# Nanobody substitutions against a bacterial thioredoxin domain-containing protein

Target, a bacterial thioredoxin domain-containing protein: MRRLPPVTLKMPDGAPFTPDWRRYAVTVVAMLHDSNCHVCRAHCRLYAAAKERLAEWDANLLLVWRGSKVPNGCEGVLDESGAARRAWLDGDAAGVLLVDRNGVVVRHWNASGKGFPSVEEVLAAVKHAVLQCPE

Starting nanobody, numbered sequentially along the chain: QVQLQESGGGLVQAGGSLRLSCAASGRSIIVRRMGWYRQAPGKERELVATIRGTGITNYADSVRGRFTIARDNAKNTVYLQMNSLNPEDTAVYYCNADIYRSGYPEFEDYWGQGTQVTVSS

Predicted starting complex, target first:
């Protein structure tokens, strides 16, 4: 099982941000393209709307944009240099990771060719992961 | 602005019961975990009980079987039913909640001001 190396991301205001995996049973990390990606802009809103359902399963959502800008109407943090993409996505240009409280990737969706997983697919994986590791 | 409002503390005889309440309020918030901690004079703050949105609970050993935590997700309100109270339960009880506010990437811990529970012998 693959443990994510630490990477420092940026808040939209420029402040450093490093995820604290230990706060949640799992974290959904959506590694999006830059602010010009219209599919990504649609998915940022779909995933954000599911945040309360994720929180019921002790899960957080982290939206990570490539480049220096979060699109209007979206939330997230910035992977300006692509360091998190290179360190975390194992060759993918975009994807979604499910990361447990130890920083271990328990599920990986490649979004480069087929788009992003549906909210329901992500929620099902979150529930499965939480039920198999109840602590 | 996020607020945690506690109520229900007071003075009770040993063997008695009290019910604490805590409501989380704020614009566009999501509440993940709610719970109760307590601090007796001269002691460190300690966990009493927590409850998740799914209903999964955790209790300190010292209160298991005597205290019951419950939650109303629609009201973002947590309750602590305290039965068979003894003088060692005397403490300030603090509500705690892990709350998301729009625009922040992480949930944050919020604390109430505390409510005194005093159990006389």
């Amino acid at each position: 099982m693959r443990r994510l190396p630490p990477v420092t991301l940026k808040m939209p205001d420029g402040a450093p941000f490093t995820p604290d995996w230990r706060r949640y049973a799992v974290t959904v990390v959506a590694m999006l393209h830059d602010s010009n990606c219209h599919v990504c802009r649609a998915h940022c809103r779909l995933y954000a709307a599911a945040k309360e359902r994720l929180a019921e399963w002790d899960a957080n959502l982290l939206l990570v944009w490539r480049g220096s800008k979060v699109p209007n109407g979206c939330e997230g943090v910035l992977d300006e240099s692509g360091a998190a993409r290179r360190a975390w996505l194992d060759g993918d240009a975009a994807g979604v990771l499910l990361v447990d409280r130890n920083g271990v990737v328990v599920r990986h969706w490649n979004a480069s060719g087929k788009g992003f997983p549906s909210v329901e697919e992500v929620l099902a994986a979150v529930k499965h992961a939480v039920l198999q590791c109840p602590e | 602005q996020v607020q945690l409002q506690e109520s229900g503390g007071g003075l009770v005889q040993a063997g008695g019961s009290l019910r604490l309440s805590c409501a989380a309020s704020g614009r566009s918030i999501i509440v993940r975990r709610m719970g109760w901690y307590r601090q007796a004079p001269g002691k460190e703050r300690e966990l009493v009980a927590t409850i998740r949105g799914t209903g999964i609970t955790n209790y300190a050993d010292s209160v298991r079987g005597r205290f019951t935590i419950a939650r109303d997700n629609a009201k973002n309100t947590v309750y602590l039913q305290m039965n068979s109270l003894n003088p060692e339960d005397t403490a300030v009880y603090y509500c705690n909640a892990d709350i998301y506010r729009s625009g922040y990437p992480e949930f944050e811990d919020y604390w109430g001001q505390g409510t005194q529970v005093t159990v006389s012998s």

All structures and outcomes here are unverified predictions from a structural model, not measurements.

## 1. F107H

In the F107H mutant, the predicted interaction with the target was greatly weakened. The binder's Phe107, in CDR3, had rested against target Tyr24, Lys51, Ala55 and Asn60, with its backbone hydrogen-bonded to target Arg23 and Tyr24. Histidine's smaller, more polar ring may have suited this site poorly, but no reliable pose emerged to confirm that.

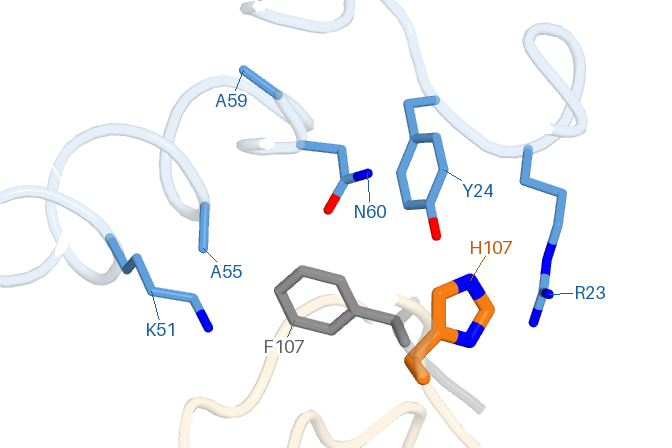
F107H near target Arg23, Tyr24 and Asn60, with the old side chain gray, the new one orange and target residues blue. Throughout, dashed lines are the polar contacts of just the one model drawn; a bond that most other predictions lack is treated as absent in the text.

## 2. F107W

For F107W, the prediction was much weaker binding. Tryptophan kept the backbone bonds and added a hydrogen bond to target Asn60, but lost contact with target Lys51. Elsewhere, binder Tyr100 bonded to that lysine and binder Glu106 paired with target Arg23, while binder Thr54 left target Trp57. The larger ring may have fitted awkwardly despite the new polar contacts.

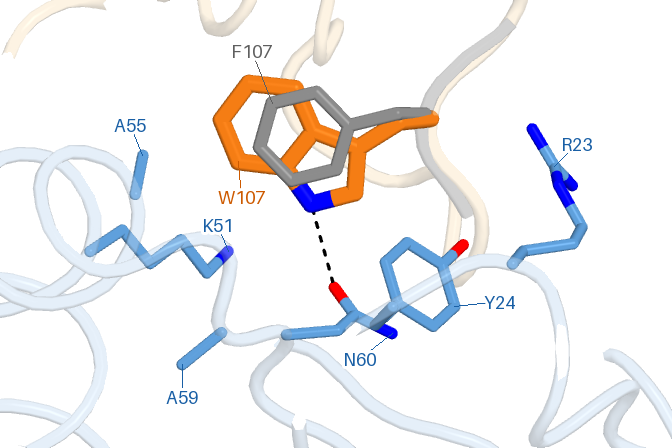
F107W beside target Tyr24, Lys51, Ala55 and Asn60.

## 3. R32D

R32D sharply lowered the predicted affinity. In CDR1, Arg32 had formed a salt bridge with target Asp58, bonded to the backbone of target Arg23, and lain against target Tyr24 and Ala55. The mutant had no dependable pose, probably because it set a negative charge beside Asp58.

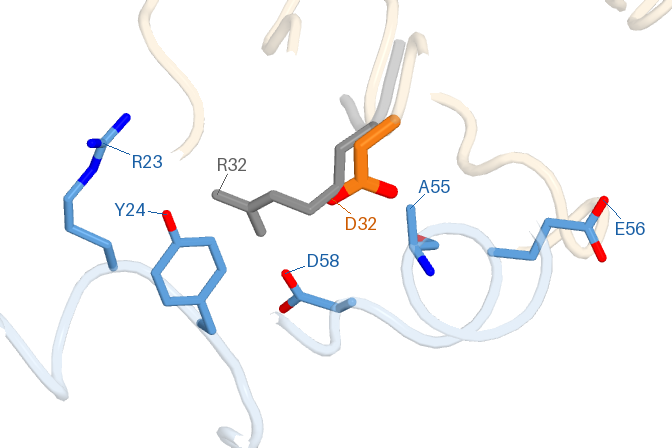
R32D near target Arg23, Tyr24 and Asp58.

## 4. T54I

Once T54I was in the sequence, the expected affinity was higher. Like the threonine before it, this CDR2 isoleucine lay against Glu56 and Trp57 on a target helix, and it added a backbone-to-backbone hydrogen bond with Glu56. The more hydrophobic side chain probably sat better against the tryptophan, helping the backbones meet. The mutant became the running best.

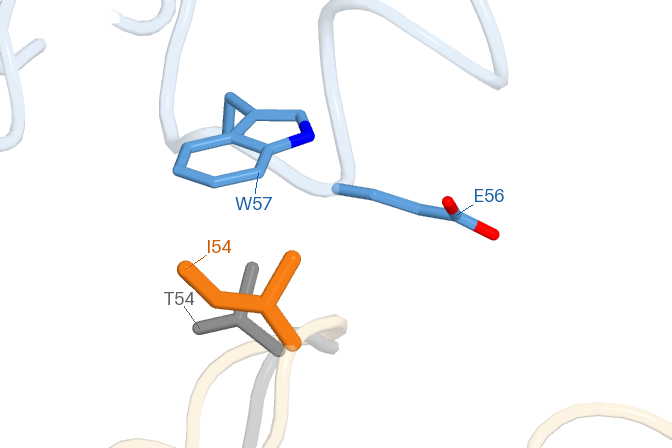
T54I beside target Glu56 and Trp57.

## 5. F107W

The modelled interface after F107W, now alongside Ile54, was much less stable than that of the running best. Tryptophan again hydrogen-bonded to target Asn60 and lost target Lys51, and binder Tyr100 and Glu106 gained the same bonds as before. This time binder position 54 kept its contacts, suggesting that the trouble lay around position 107 itself.

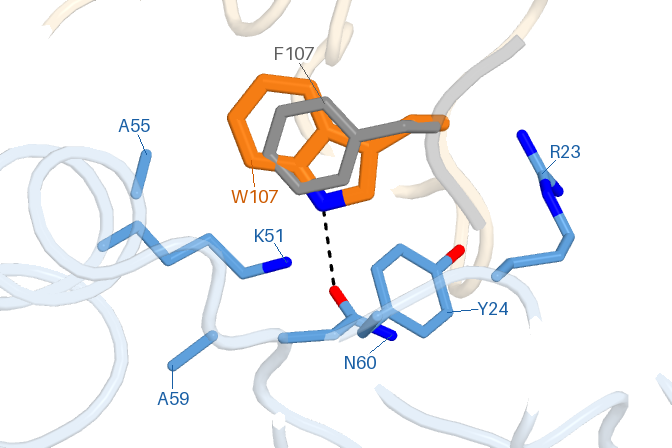
F107W near target Tyr24, Ala55 and Asn60.

## 6. S102F

In the S102F mutant, the predicted interaction was essentially preserved. Ser102 in CDR3 had hydrogen-bonded to target Glu75, whereas phenylalanine simply leaned on that residue. Either the bond contributed little or the new contact made up for it. The running best kept serine.

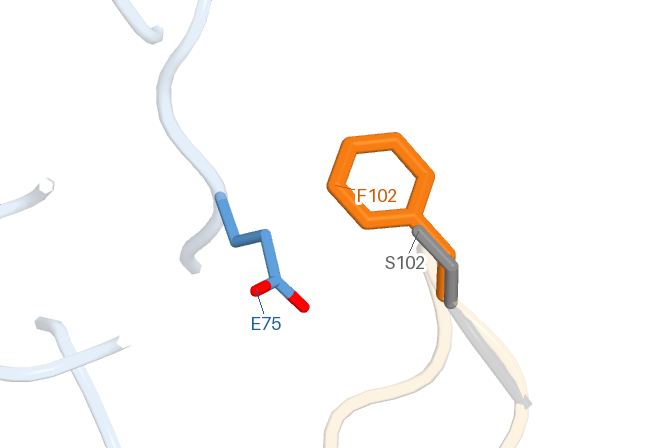
S102F beside target Glu75.

## 7. Y100R

For Y100R, the prediction was stronger binding. Tyr100 in CDR3 had touched target Lys51 and hydrogen-bonded to target Glu75. Arginine formed a salt bridge with Glu75 and hydrogen bonds to target Asn60 and the backbone of target Leu61. These gains apparently outweighed both the nearby positive charge of Lys51 and the loss of binder Ser102's bond to Glu75. The running best now carried T54I and Y100R.

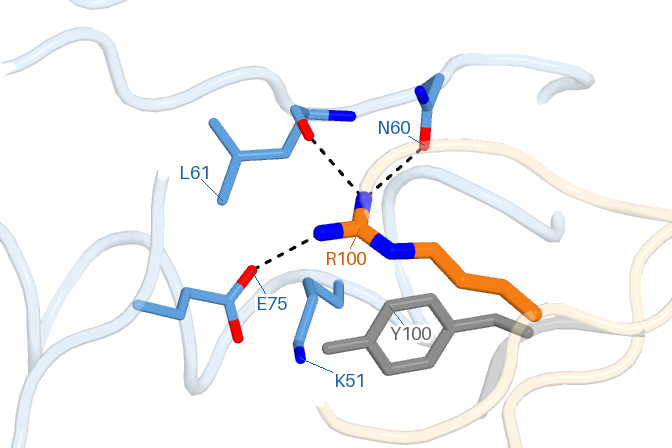
Y100R among target Lys51, Asn60, Leu61 and Glu75.

## 8. P105G

P105G cut the predicted affinity severely. The CDR3 proline had nestled against Met11, Phe17 and Val77 on the target's strands, with a backbone hydrogen bond to target Asn60. Glycine offers no side chain to this hydrophobic patch and makes a loop more flexible, and either effect could explain why no credible pose was found.

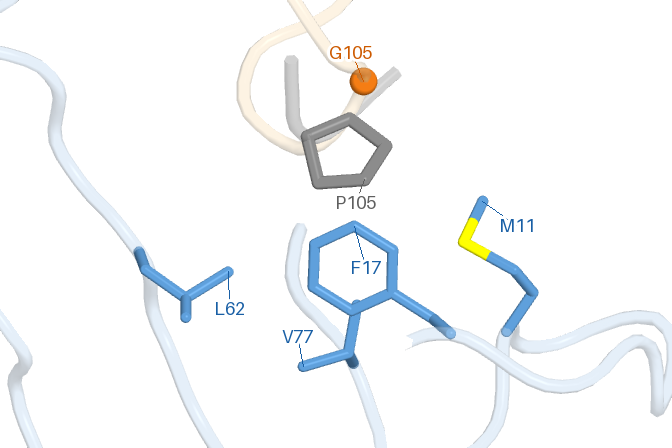
P105G near target Met11, Phe17 and Val77, with the mutant laid onto the earlier design's pose.

## 9. F107Y

With F107Y in place, the expected affinity was about the same. Tyrosine retained both backbone bonds and the contacts with target Tyr24 and Asn60, giving up only target Ala55. The site seemed to accommodate a hydroxyl on the same ring, without rewarding it. Phe107 stayed in the running best.

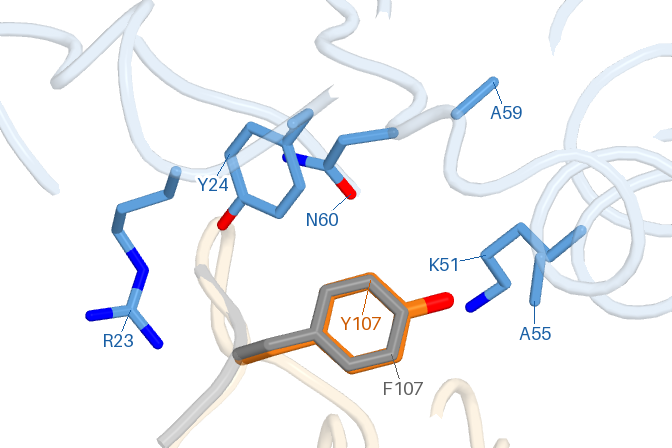
F107Y beside target Tyr24, Ala55 and Asn60.

## 10. G53F

The interface after G53F was predicted to be less stable. Gly53 in CDR2 had only grazed target Glu56. Phenylalanine made fuller contact there, but binder Ile54 lost both its backbone bond to Glu56 and its contact with target Trp57. The added side chain probably displaced the loop from the helix.

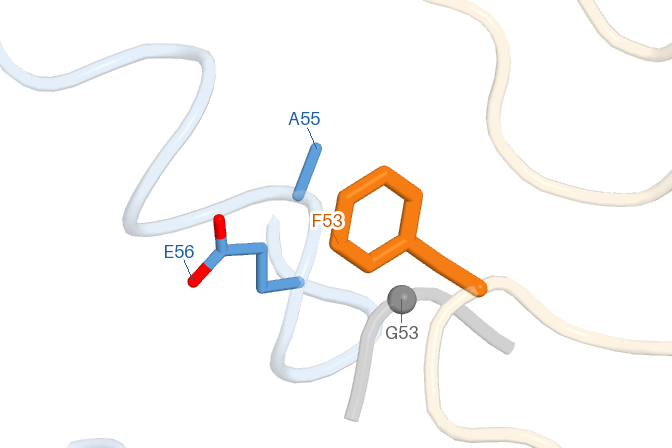
G53F beside target Ala55 and Glu56.

## 11. D98E

In the D98E mutant, the modelled interaction was weakened. Asp98 in CDR3 had formed a salt bridge with target Arg23, while glutamate made no persistent contact with the target. Since the charge was unchanged, the extra methylene probably left the carboxylate poorly placed.

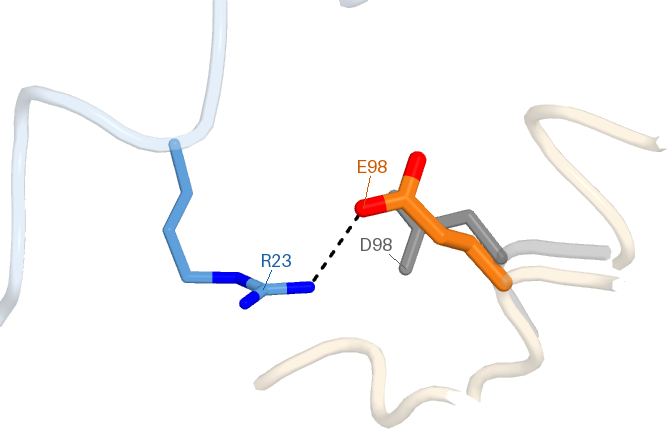
D98E near target Arg23.

## 12. G53D

For G53D, the prediction was far weaker binding. Aspartate only brushed target Ala55 and Glu56, and binder Ile54 again lost its backbone bond. Binder Arg52 exchanged its salt bridge with target Asp58 for a bond to the Ala55 backbone, and binder Arg32 no longer rested against Asp58. A negative charge near Glu56 and Asp58 likely compounded the cost of replacing glycine.

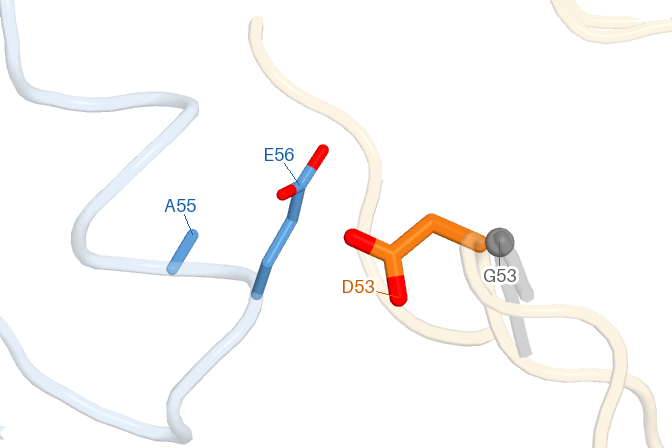
G53D near target Ala55 and Glu56, with the old binder laid onto the new pose.

## 13. R32K

R32K left the predicted affinity roughly unchanged. Lysine preserved the salt bridge with target Asp58, the bond to target Arg23's backbone and the contact with target Tyr24. It also touched target Ala55 and avoided the close approach to Arg23's positive charge. Either long, basic side chain seemed adequate, and Arg32 was retained.

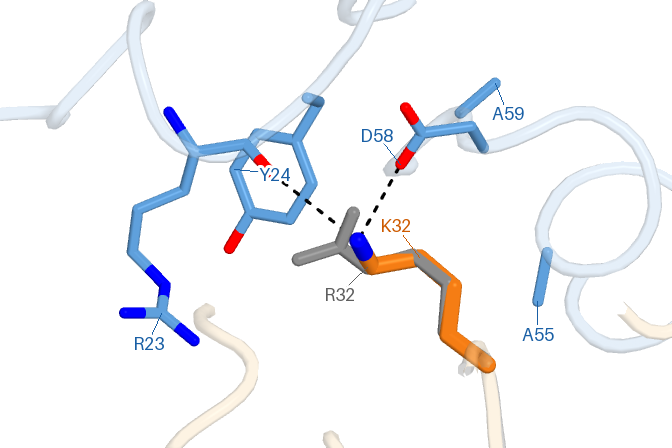
R32K among target Arg23, Tyr24, Ala55 and Asp58.

## 14. R32Y

Once R32Y was introduced, the expected affinity was much lower, and the binder had no well-defined pose. Tyrosine can offer surface contact and a hydrogen bond, but cannot replace arginine's salt bridge with target Asp58. Together with the aspartate and lysine mutants, this suggested that position 32 needed a positive charge.

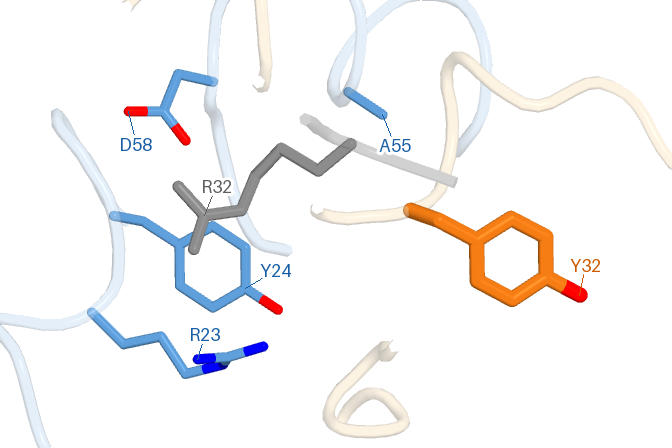
R32Y near target Arg23, Tyr24 and Asp58.

## 15. F107L

The computed interface after F107L was far less stable, with no trustworthy pose. Leucine is hydrophobic, but its branched shape may not have reproduced phenylalanine's fit against target Tyr24, Ala55 and Asn60. Hydrophobicity alone was apparently not what this position required.

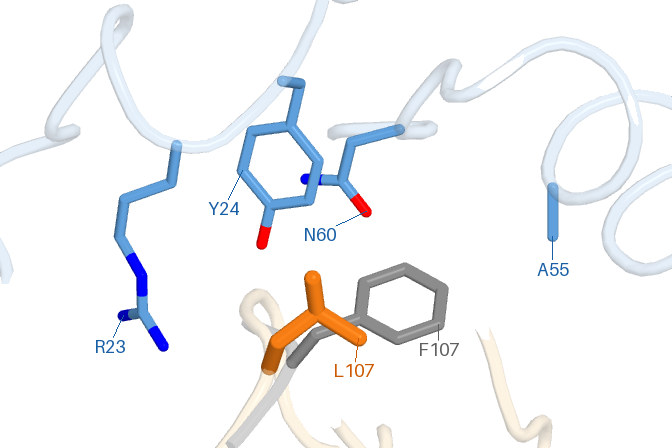
F107L near target Tyr24, Ala55 and Asn60.

## 16. F107D

In the F107D mutant, the predicted interaction was largely preserved. Aspartate kept the contact and backbone bond with target Tyr24 and added another hydrogen bond to it, but lost target Arg23, Ala55 and Asn60. Binder Asp98 lost its salt bridge and binder Glu106 its bond to Tyr24, although binder Arg32 was no longer close to Arg23's like charge. The contacts did not explain this tolerance, but an aromatic ring was evidently not essential. The running best kept Phe107.

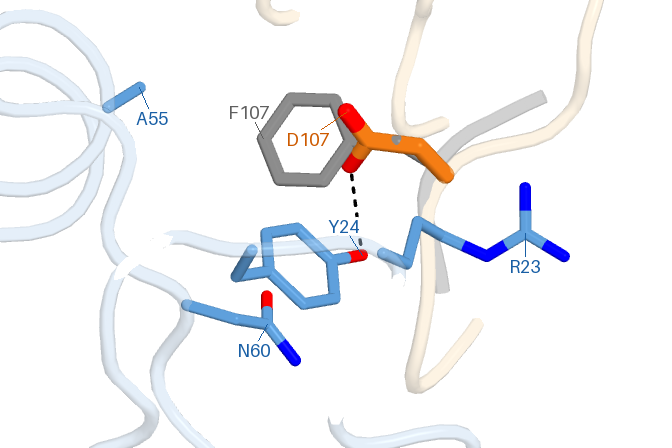
F107D beside target Arg23 and Tyr24.

## 17. F107W

For F107W, now alongside Ile54 and Arg100, the prediction was again much weaker binding. Tryptophan retained phenylalanine's contacts and hydrogen-bonded to target Asn60. Binder Glu106 gained a salt bridge with target Arg23 but lost its bond to the backbone of target Asp20. The contacts alone did not account for so large a drop, though excess bulk remained a plausible cause.

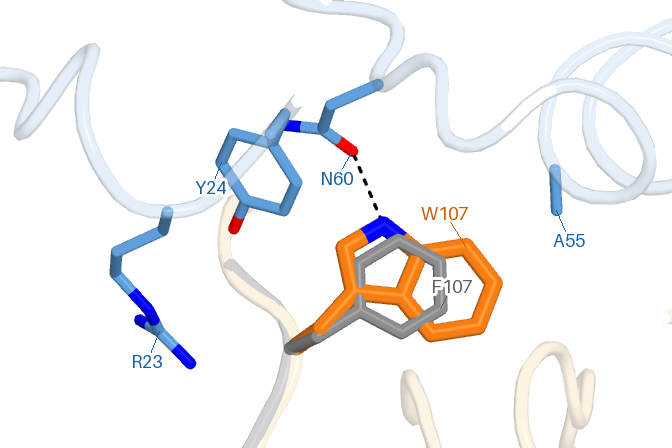
F107W among target Arg23, Tyr24, Ala55 and Asn60.

## 18. R52I

R52I raised the predicted affinity. In CDR2, isoleucine kept arginine's contact with target Asp58 but gave up the salt bridge. Binder Arg33 took over that pairing, despite lying near target Arg101, and binder Gly53 gained a backbone-to-backbone hydrogen bond with target Glu56. With other arginines available to Asp58, a compact hydrophobic residue probably let the loop settle closer to the helix. The mutant became the running best.

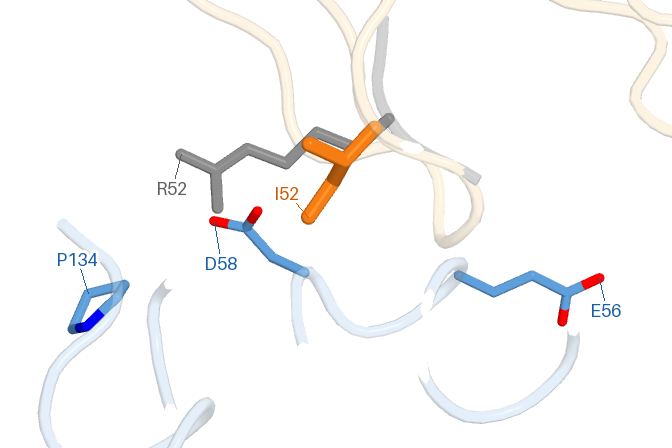
R52I near target Glu56 and Asp58.

## The best design

The best design combined T54I, Y100R and R52I. It had a confidently modelled interface and was predicted to bind far better than the starting nanobody.

Final sequence: QVQLQESGGGLVQAGGSLRLSCAASGRSIIVRRMGWYRQAPGKERELVATIIGIGITNYADSVRGRFTIARDNAKNTVYLQMNSLNPEDTAVYYCNADIRRSGYPEFEDYWGQGTQVTVSS

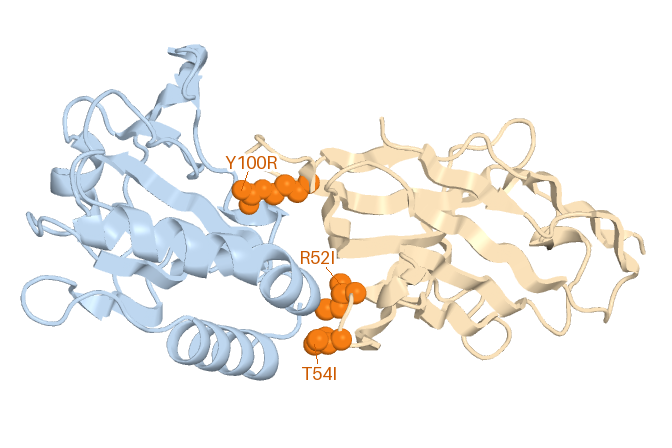
The final complex, with the target pale blue, the binder pale orange and the side chains that differ from the start as orange spheres.

## What this target wants from a binder

Around the target's acidic Glu56 and Asp58, the predictions favored arginine or lysine at binder position 32, with Arg33 supplying a second salt bridge to Asp58. In CDR2 they favored isoleucines at 52 and 54 flanking Gly53, which placed hydrophobic surface against target Asp58 and Trp57 and allowed two backbone bonds to Glu56.

In CDR3, they favored Arg100 for target Glu75, Asn60 and Leu61, Pro105 for the target's hydrophobic patch, and the short Asp98 for target Arg23. Position 107, against target Tyr24, accepted phenylalanine, tyrosine or aspartate, and position 102 accepted serine or phenylalanine. Binder Ile30, Glu106 and Asp109 also contacted the target in the final model but were never varied.

The predictions argued against losing the positive charge at binder position 32, adding a bulky or acidic side chain at 53, lengthening Asp98, replacing Pro105 with glycine, or placing histidine, leucine or tryptophan at 107. Extra contacts were not enough on their own, particularly when they came at the expense of a neighbor's backbone bond.